# Designing a minibinder against an Umbelopsis calponin-homology domain protein

The target is a calponin-homology (CH) domain-containing protein from Umbelopsis.

Target sequence: MSFSISEAAMSDAFVEWINTFEHKSHDVDSLVELTDGVILSQVLQEIDPTWFKALSPVTETSDNWMLRFNNLKKLHKLIVRYYEEILGQDIESIPSVNLNAIAKDADSKDLLRLCQLVVALAVQSDNNNMYIELIQSLTQKSQHALMVSIEEVTSSYT

Starting binder sequence: QELSKLQRLLQSEGNALFFAAFQLRQAMRKLRRRLKRLRSEGDEDDEEDEEEAEEIEAELEVAEQIFRILFDAARQLMKLLQQ

A model of the two together, with the target as the first chain:
């Protein structure tokens, strides 16, 4: 994946956008808070409640990356199937995401890739106008970053 | 300071062009699904369905041209602003 915008700027844009969603359990300060898939599952459930269901939080008594990985696998599978079955995109055109790197290391590049799939899904959903309006409420810098992210996912389609 | 204001305005216009093009593409996808349904669910009452299908095809032809104009303009503007 090629970014013309810094990872910090992309991360800030996704944090701003995710925090515009009303039904997530809490606002986040950074993408590392997304490693267990829970907040993103809540965002996705808001986008399409018949397709996505919120995941259960991982227990905080230990840093168990396998529990985060299992959540991420469930979520990612539904995301990929949405692209294939609802949006009609070939599996080969969907950017890959290293879920192990997210669960084990909170890898920023793969967290960004996962977030890219979520924003591109939202703006192609049946309620896309509402999710585009949420993007348009953000700073121009964040709007641009999200726009680049959407194009990266959707331009591989053509 | 005035240059900075102009650059922010142009960034805003580029963002707006992109989202307009994207929204148009989503509307076109809805019309293509409607067209597919009209043609796959054919019955003996074809005249009204054929009329709607022809209208959709005409709308899609125009929409495709407009989409290309908007999308290309947005891409060119963003490219120039990154220099």
């Amino acid at each position: 994946m090629s970014f013309s915008i810094s990872e910090a700027a992309m991360s800030d844009a996704f944090v701003e956008w995710i925090n515009t969603f009303e039904h997530k359990s809490h606002d986040v300060d950074s993408l590392v808070e997304l490693t267990d898939g829970v907040i993103l599952s809540q965002v996705l459930q808001e986008i399409d409640p018949t397709w996505f269901k919120a995941l259960s939080p991982v227990t905080e008594t230990s840093d168990n990356w396998m529990l985060r990985f299992n959540n991420l696998k469930k979520l990612h599978k539904l995301i990929v199937r949405y692209y294939e079955e609802i949006l009609g995109q070939d599996i080969e055109s969907i950017p890959s995401v290293n879920l192990n790197a997210i669960a084990k290391d909170a890898d920023s590049k793969d967290l960004l890739r996962l977030c890219q799939l979520v924003v591109a899904l939202a703006v192609q959903s049946d309620n896309n106008n509402m999710y585009i309006e949420l993007i348009q409420s953000l700073t121009q810098k964040s709007q641009h970053a999200l726009m680049v992210s959407i194009e990266e996912v959707t331009s591989s389609y053509t | 300071q005035e240059l900075s204001k102009l650059q922010r305005l142009l960034q805003s216009e580029g963002n707006a062009l992109f989202f307009a093009a994207f929204q148009l593409r989503q509307a076109m996808r809805k019309l293509r699904r409607r067209l597919k349904r009209l043609r796959s669910e054919g019955d003996e009452d074809d005249e009204e369905d054929e009329e709607e299908a022809e209208e959709i095809e005409a709308e899609l032809e125009v929409a495709e041209q407009i989409f290309r104009i908007l999308f290309d303009a947005a891409r060119q503007l963003m490219k120039l602003l990154q220099q």

All structures and effects on binding described here are computed predictions, not measurements.

## The binder's first helix

What happens when R29F puts an aromatic ring in place of the binder's Arg29? The substitution is predicted to be neutral. Arg29 hydrogen-bonds to the target's Gln124, whereas Phe29 rests against its Thr154 and Tyr157. The binder shifts, gaining some contacts and losing others, and these may roughly cancel. The starting design is kept.

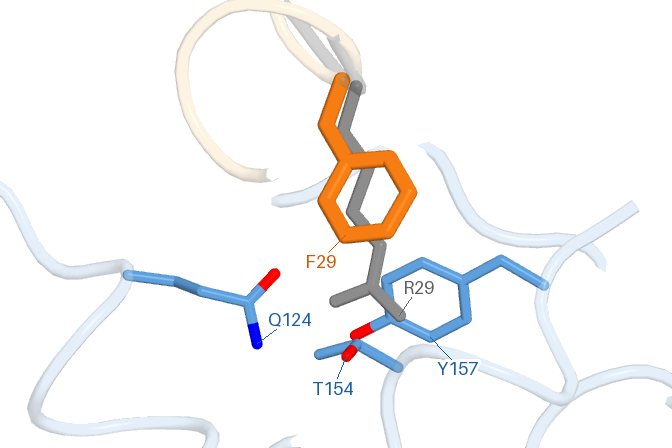
R29F near the target's Gln124, Thr154 and Tyr157, with the old binder laid onto the new pose, the old side chain gray, the new one orange and target residues blue. Here and below, any dashes link polar atoms that lie close in one sampled model; the text goes by what most predictions agree on, which may be fewer bonds.

How does S12N fare, earlier in the same helix? It ranks about level with the starting design and is not kept. Ser12 only grazes the target's Gln140, and the longer Asn12 reaches it with a hydrogen bond. An exposed bond like this may add little, since water could satisfy the same groups.

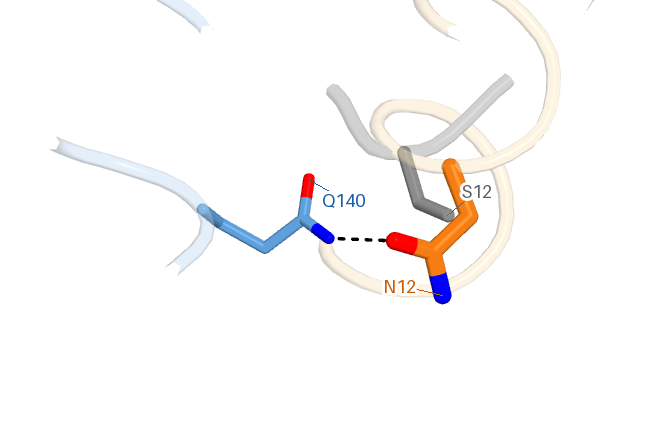
S12N beside the target's Gln140.

What about Q26V, which trades a flexible amide for a branched hydrocarbon? It is predicted to improve binding greatly and becomes the best design so far. Gln26 lies against the target's Gln124, while Val26 also meets Ser125, Asp126 and Asn128. The backbone of the binder's Phe22 now hydrogen-bonds to the target's Asn128. The binder's Arg29 moves its bond to the backbone of Gln124 and gains a salt bridge to the target's Asp126. Valine seems to let this stretch of helix settle against the target's loop.

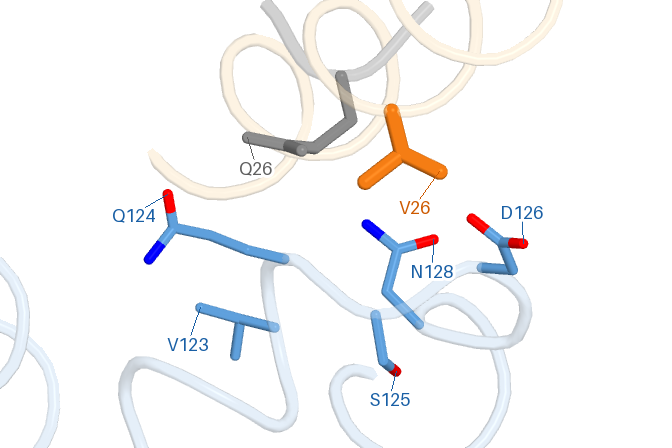
Q26V with the target's Val123, Gln124, Ser125, Asp126 and Asn128.

With Val26 in place, what does R25H do next door? This mutant ranks lower and is dropped. Arg25 brushes the target's Gln124, Thr154, Tyr157 and Thr158, while His25 sits against Tyr157 alone. The binder also loses Val26's contact with the target's Ser125 and Asn15's hydrogen bond to its Gln143, suggesting that the ring disturbs the seating of the helix.

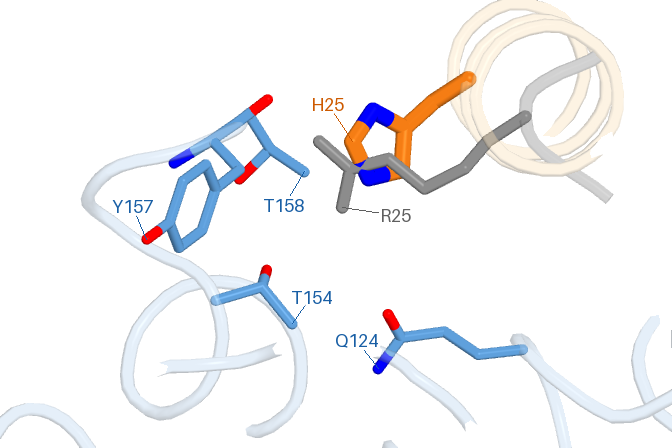
R25H with the target's Gln124, Thr154, Tyr157 and Thr158.

Does it matter if K30R exchanges one basic side chain for another? The exchange is predicted to be neutral, so Lys30 stays. Both residues hydrogen-bond to the backbone of the target's Asp126, and the extra packing that lysine makes there appears dispensable.

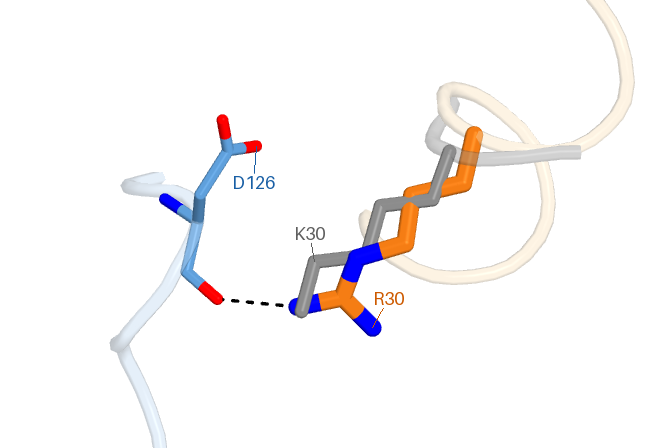
K30R beside the target's Asp126.

How does the binder respond to F19I, a smaller hydrophobic residue? Its rank is essentially unchanged, and the substitution is not kept. Phe19 covers the target's Ile132, Ile135, Gln136 and Met147, of which Ile19 retains Ile132 and Met147. The binder's Phe18 loses packing while its Phe71 gains some. Despite its broad contact, the ring at position 19 seems replaceable.

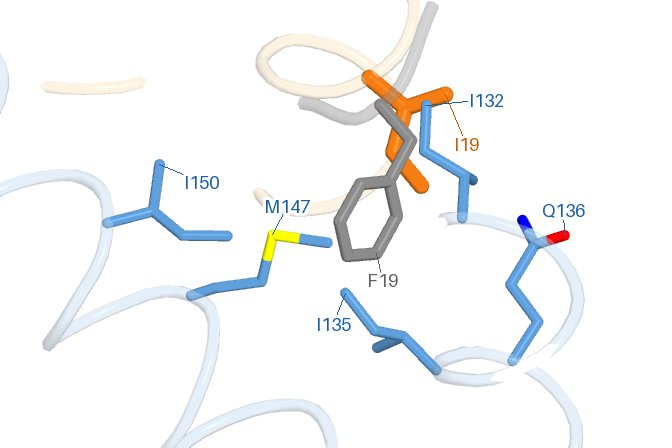
F19I with the target's Ile132, Ile135, Gln136, Met147 and Ile150.

## Around the target's Glu151 and Asp126

What follows when R75E reverses a charge on the binder's second helix? The reversal is predicted to impair binding, and Arg75 is retained. Arginine forms a salt bridge with the target's Glu151. Glu75 touches the target's Met1 and puts a negative charge near Glu151, so attraction probably gives way to repulsion.

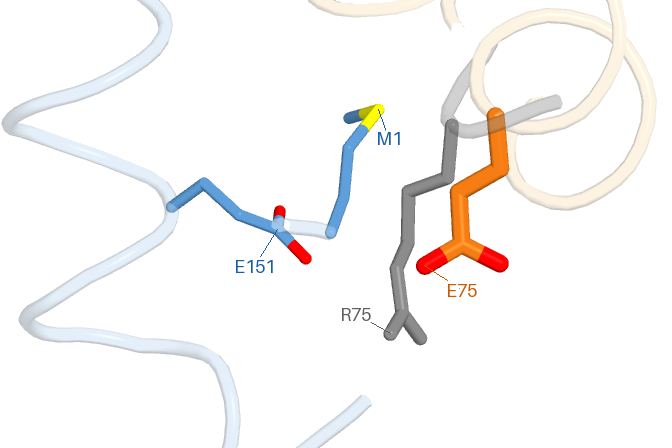
R75E with the target's Met1 and Glu151.

And what of R29F again, now on the binder carrying Val26? This time it ranks far lower and is discarded. Arg29 now bonds to the backbone of the target's Gln124 and pairs with its Asp126, neither of which a phenyl ring can do. The mutant has no reliably predicted pose, so its contacts cannot be interpreted. A substitution that is neutral in one design can be costly in another, here perhaps because Val26 has given the arginine a larger role.

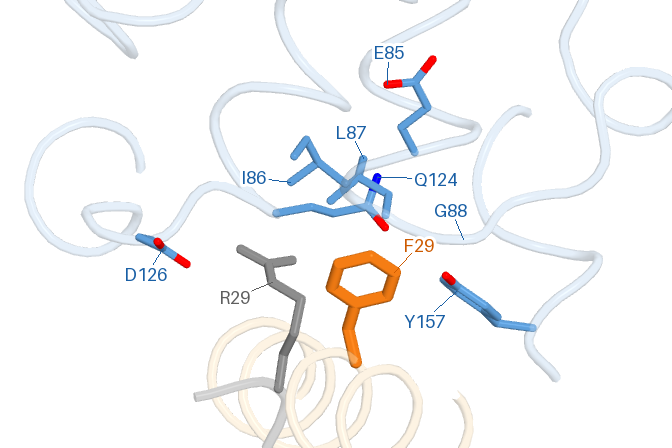
R29F with the target's Glu85, Ile86, Leu87, Gly88, Gln124, Asp126 and Tyr157.

What does V26K, a long and positively charged replacement, bring? It is predicted to be neutral, and Val26 stays. Where valine packs along the target's Gln124 to Asn128, lysine lies against Asp126 and Asn128, hydrogen-bonding to the backbone of the former and to the latter. The binder's Gln23 also bonds to Asn128. These gains may offset the loss of Arg29's salt bridge and Phe22's backbone bond, so position 26 need not be small or hydrophobic.

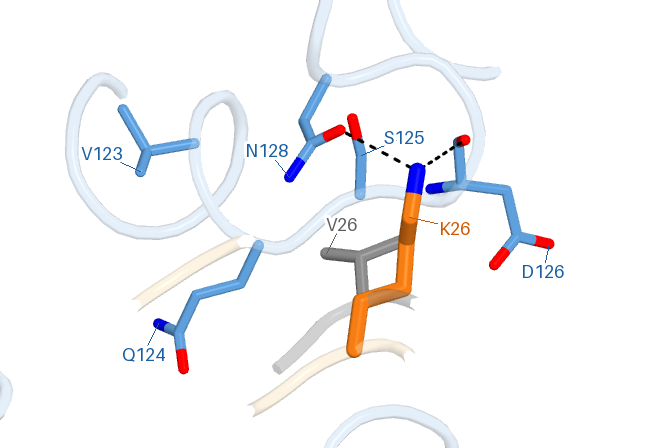
V26K with the target's Val123, Gln124, Ser125, Asp126 and Asn128.

How does R29Q compare, keeping the position polar but removing its charge? It is predicted to be deleterious and is set aside. Gln29 lies against the target's Tyr157 and gives up arginine's links to Gln124 and Asp126. Together with the phenylalanine result, this suggests that arginine's reach and charge matter once Val26 is present.

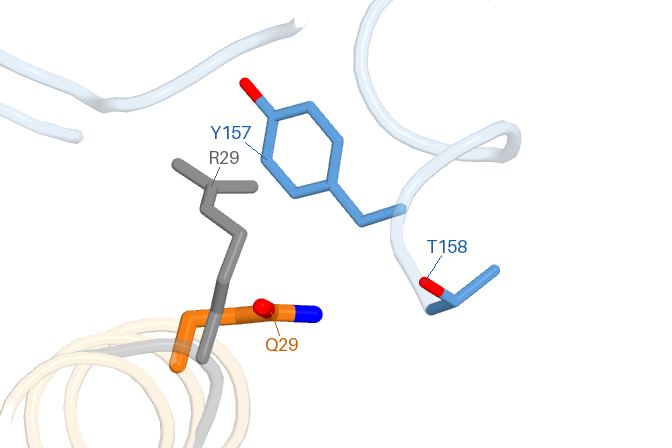
R29Q with the target's Tyr157 and Thr158, the old binder laid onto the new pose.

## Near the target's N-terminus and Gln140

What is the effect of K79E, near the end of the second helix? The mutant ranks lower, so Lys79 remains. Lysine touches the target's Met1, and glutamate touches both Met1 and Phe3, while the binder's Met78 trades the target's Val148 for His144. These contacts do not clearly explain the decline.

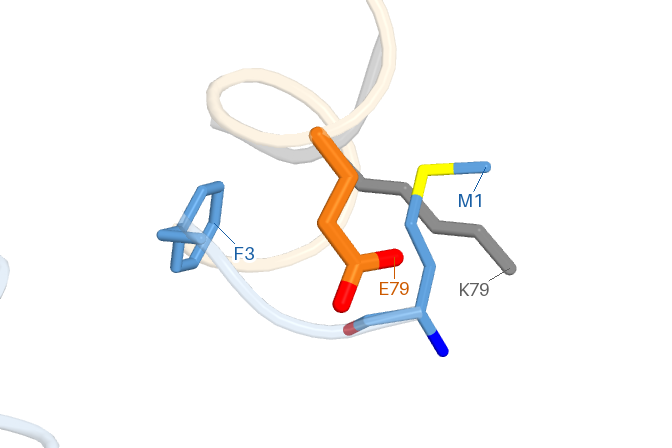
K79E with the target's Met1 and Phe3.

What happens with Q11H, early in the first helix? It is predicted to be beneficial and joins Val26 in the best design so far. By this stage Gln11 makes only glancing contact with the target's Gln140, whereas His11 both packs against it and hydrogen-bonds to it. The binder's Lys79 also reaches the target's Phe3. Offering a flat surface along with a polar partner may be what sets this apart from S12N, which only adds a bond to Gln140.

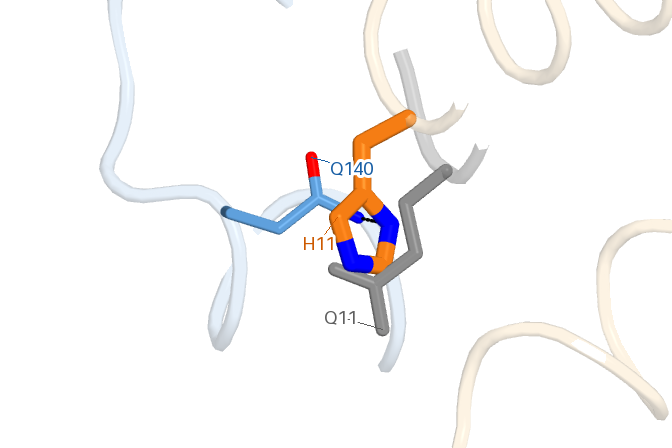
Q11H beside the target's Gln140.

Does the single extra methylene of N15Q make a difference? It is predicted to impair binding severely and is rejected. Asn15 hydrogen-bonds to the target's Gln140 and Gln143 and touches Met147, but Gln15 keeps only the Met147 contact. The amide chemistry is the same, so the longer chain probably carries it out of position.

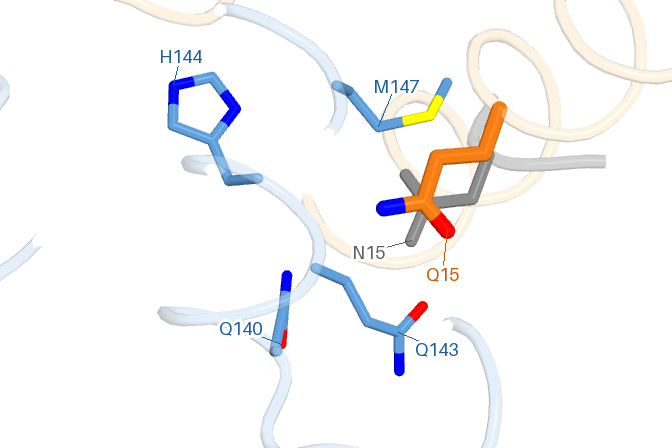
N15Q with the target's Gln140, Gln143, His144 and Met147.

## Along the target's C-terminal helix and neighboring surface

How does R75H fare, with a shorter, largely uncharged side chain? It ranks far lower, leaving Arg75 in place. Arginine packs against and forms a salt bridge with the target's Glu151, while His75 turns to hydrogen-bond with its His144. The pose shifts, and the binder's Asn15 loses its bond to the target's Gln140. Both replacements at position 75 forfeit the salt bridge, and the rearrangement may explain why histidine costs even more than glutamate.

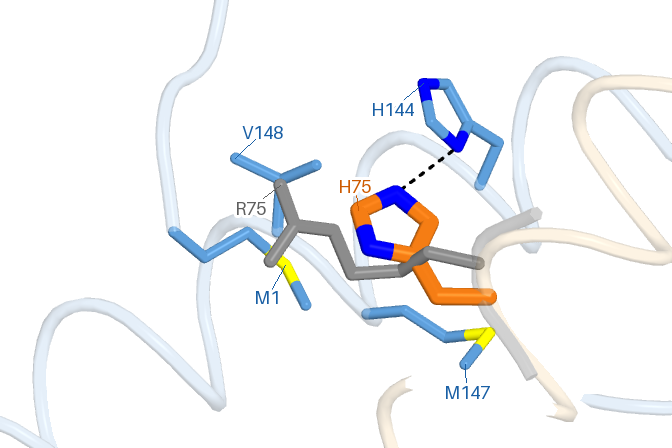
R75H with the target's Met1, His144, Met147 and Val148, the old binder laid onto the new pose.

What does a larger ring do in F18W? It is predicted to be strongly deleterious, and Phe18 is kept. Tryptophan retains phenylalanine's contacts with the target's Met147 and Ile150 and adds Glu151. However, the binder's His11 no longer packs against the target's Gln140, Asn15 loses its bond to Gln143, and Arg75 loses its packing with Glu151. The extra bulk likely pushes these neighbors out of place.

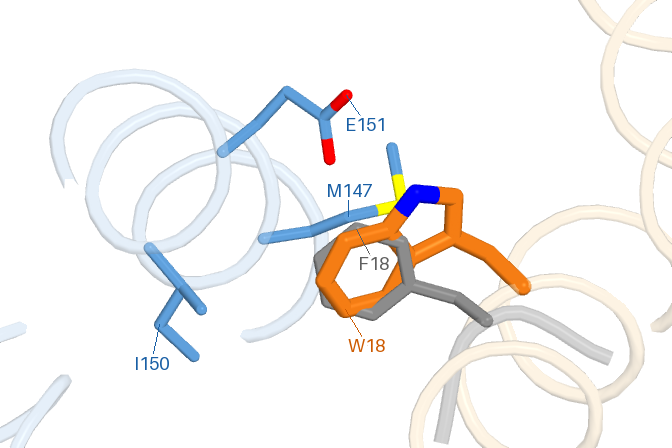
F18W with the target's Met147, Ile150 and Glu151.

What if V26Q restores the original residue, now alongside His11? The reversion is predicted to impair binding greatly and is not adopted. Gln26 hydrogen-bonds to the target's Asp126 and touches Asn128, but lacks valine's contacts with Gln124 and Ser125. Meanwhile the binder's Arg29 loses its salt bridge to Asp126, and Lys30 its packing there. Lys26 loses that bridge at no net cost, so the bridge alone is not the explanation. Lysine's own positive charge near Asp126 may compensate where glutamine cannot.

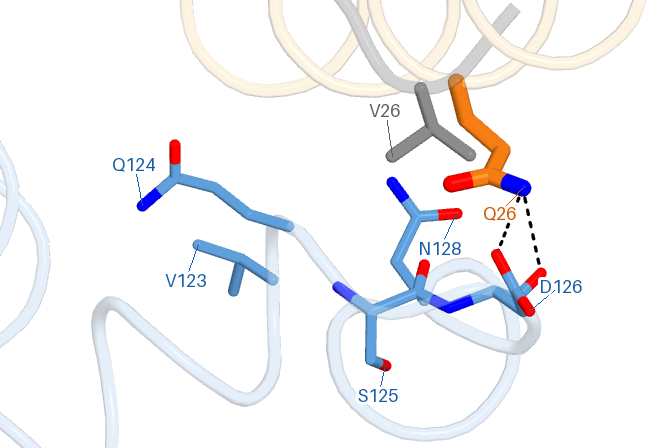
V26Q with the target's Val123, Gln124, Ser125, Asp126 and Asn128.

How does R68V, on the second helix, turn out? It ranks lower and is dropped. Arg68 reaches the target's C-terminal Thr158, while Val68 makes no lasting contact. The lost reach may be responsible, as may valine's weaker preference for helices.

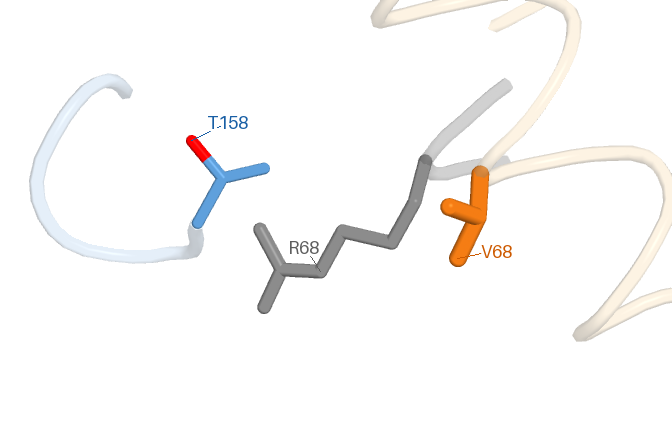
R68V near the target's Thr158.

What happens when F19E replaces an aromatic ring with an acid? It is predicted to improve binding and becomes the best design so far. Glu19 gives up phenylalanine's packing against the target's Ile132, Ile135, Gln136 and Met147, and sits near the like-charged Glu133, which hardly explains a gain. But the pose shifts: the binder's Phe18 moves onto Ile132, Ile135 and Gln136, and Asn15 exchanges its bond to the target's Gln140 for a backbone bond to Gln136. The benefit probably comes from this reseating, which the still hydrophobic Ile19 does not produce.

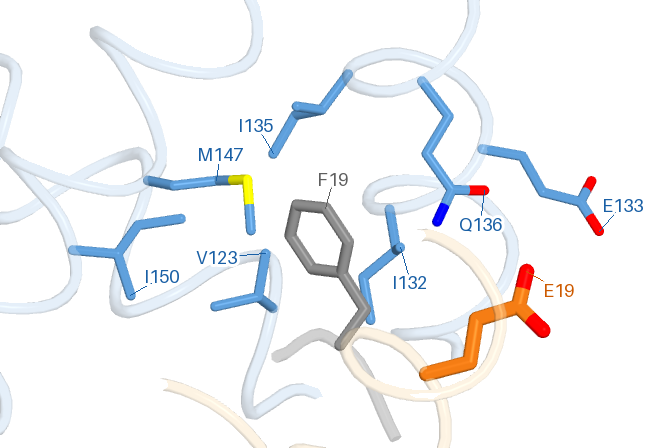
F19E with the target's Val123, Ile132, Glu133, Ile135, Gln136, Met147 and Ile150.

## What the target asks of a binder

The best design overall carries Q11H/F19E/Q26V. It ranks far higher than the starting design, and its interface is predicted with confidence.

Final binder sequence: QELSKLQRLLHSEGNALFEAAFQLRVAMRKLRRRLKRLRSEGDEDDEEDEEEAEEIEAELEVAEQIFRILFDAARQLMKLLQQ

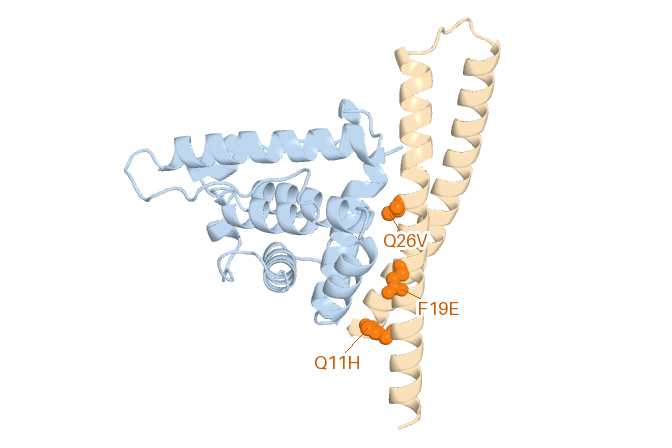
The final complex, with the target pale blue, the binder pale orange and the side chains that differ from the start as orange spheres.

The predictions favor a hydrophobic center. The binder's Phe18 covers the target's Ile132, Ile135 and Met147, Phe22 meets Val123, Ile132 and Ile150, and Phe71 and Met78 close in around Met147. Of these binder residues only Phe18 was varied, and there phenylalanine is favored over the bulkier tryptophan. Position 19 needs no ring and does better with glutamate, apparently through a change of pose.

Around this center, the predictions favor polar residues of the right length. On the binder, His11 lies against the target's Gln140, and the short amide of Asn15 bonds to its Gln143. At the target's Gln124 to Asn128 stretch, binder position 26 does well with valine or lysine, supported by Arg29, which pairs with Asp126 in the final design. Arg25, Arg68, Arg75 and Lys79 each outrank the replacements tried, although in the final pose Arg75 lies against Glu151 without a salt bridge and Arg68 is no longer among the contacts.

The predictions argue against glutamine at binder positions 15 and 26, tryptophan at 18, histidine at 25 or 75, valine at 68, glutamate at 75 or 79, and giving up Arg29 once Val26 is present. They favor side chains that let their neighbors fit the target over those that simply add a contact of their own.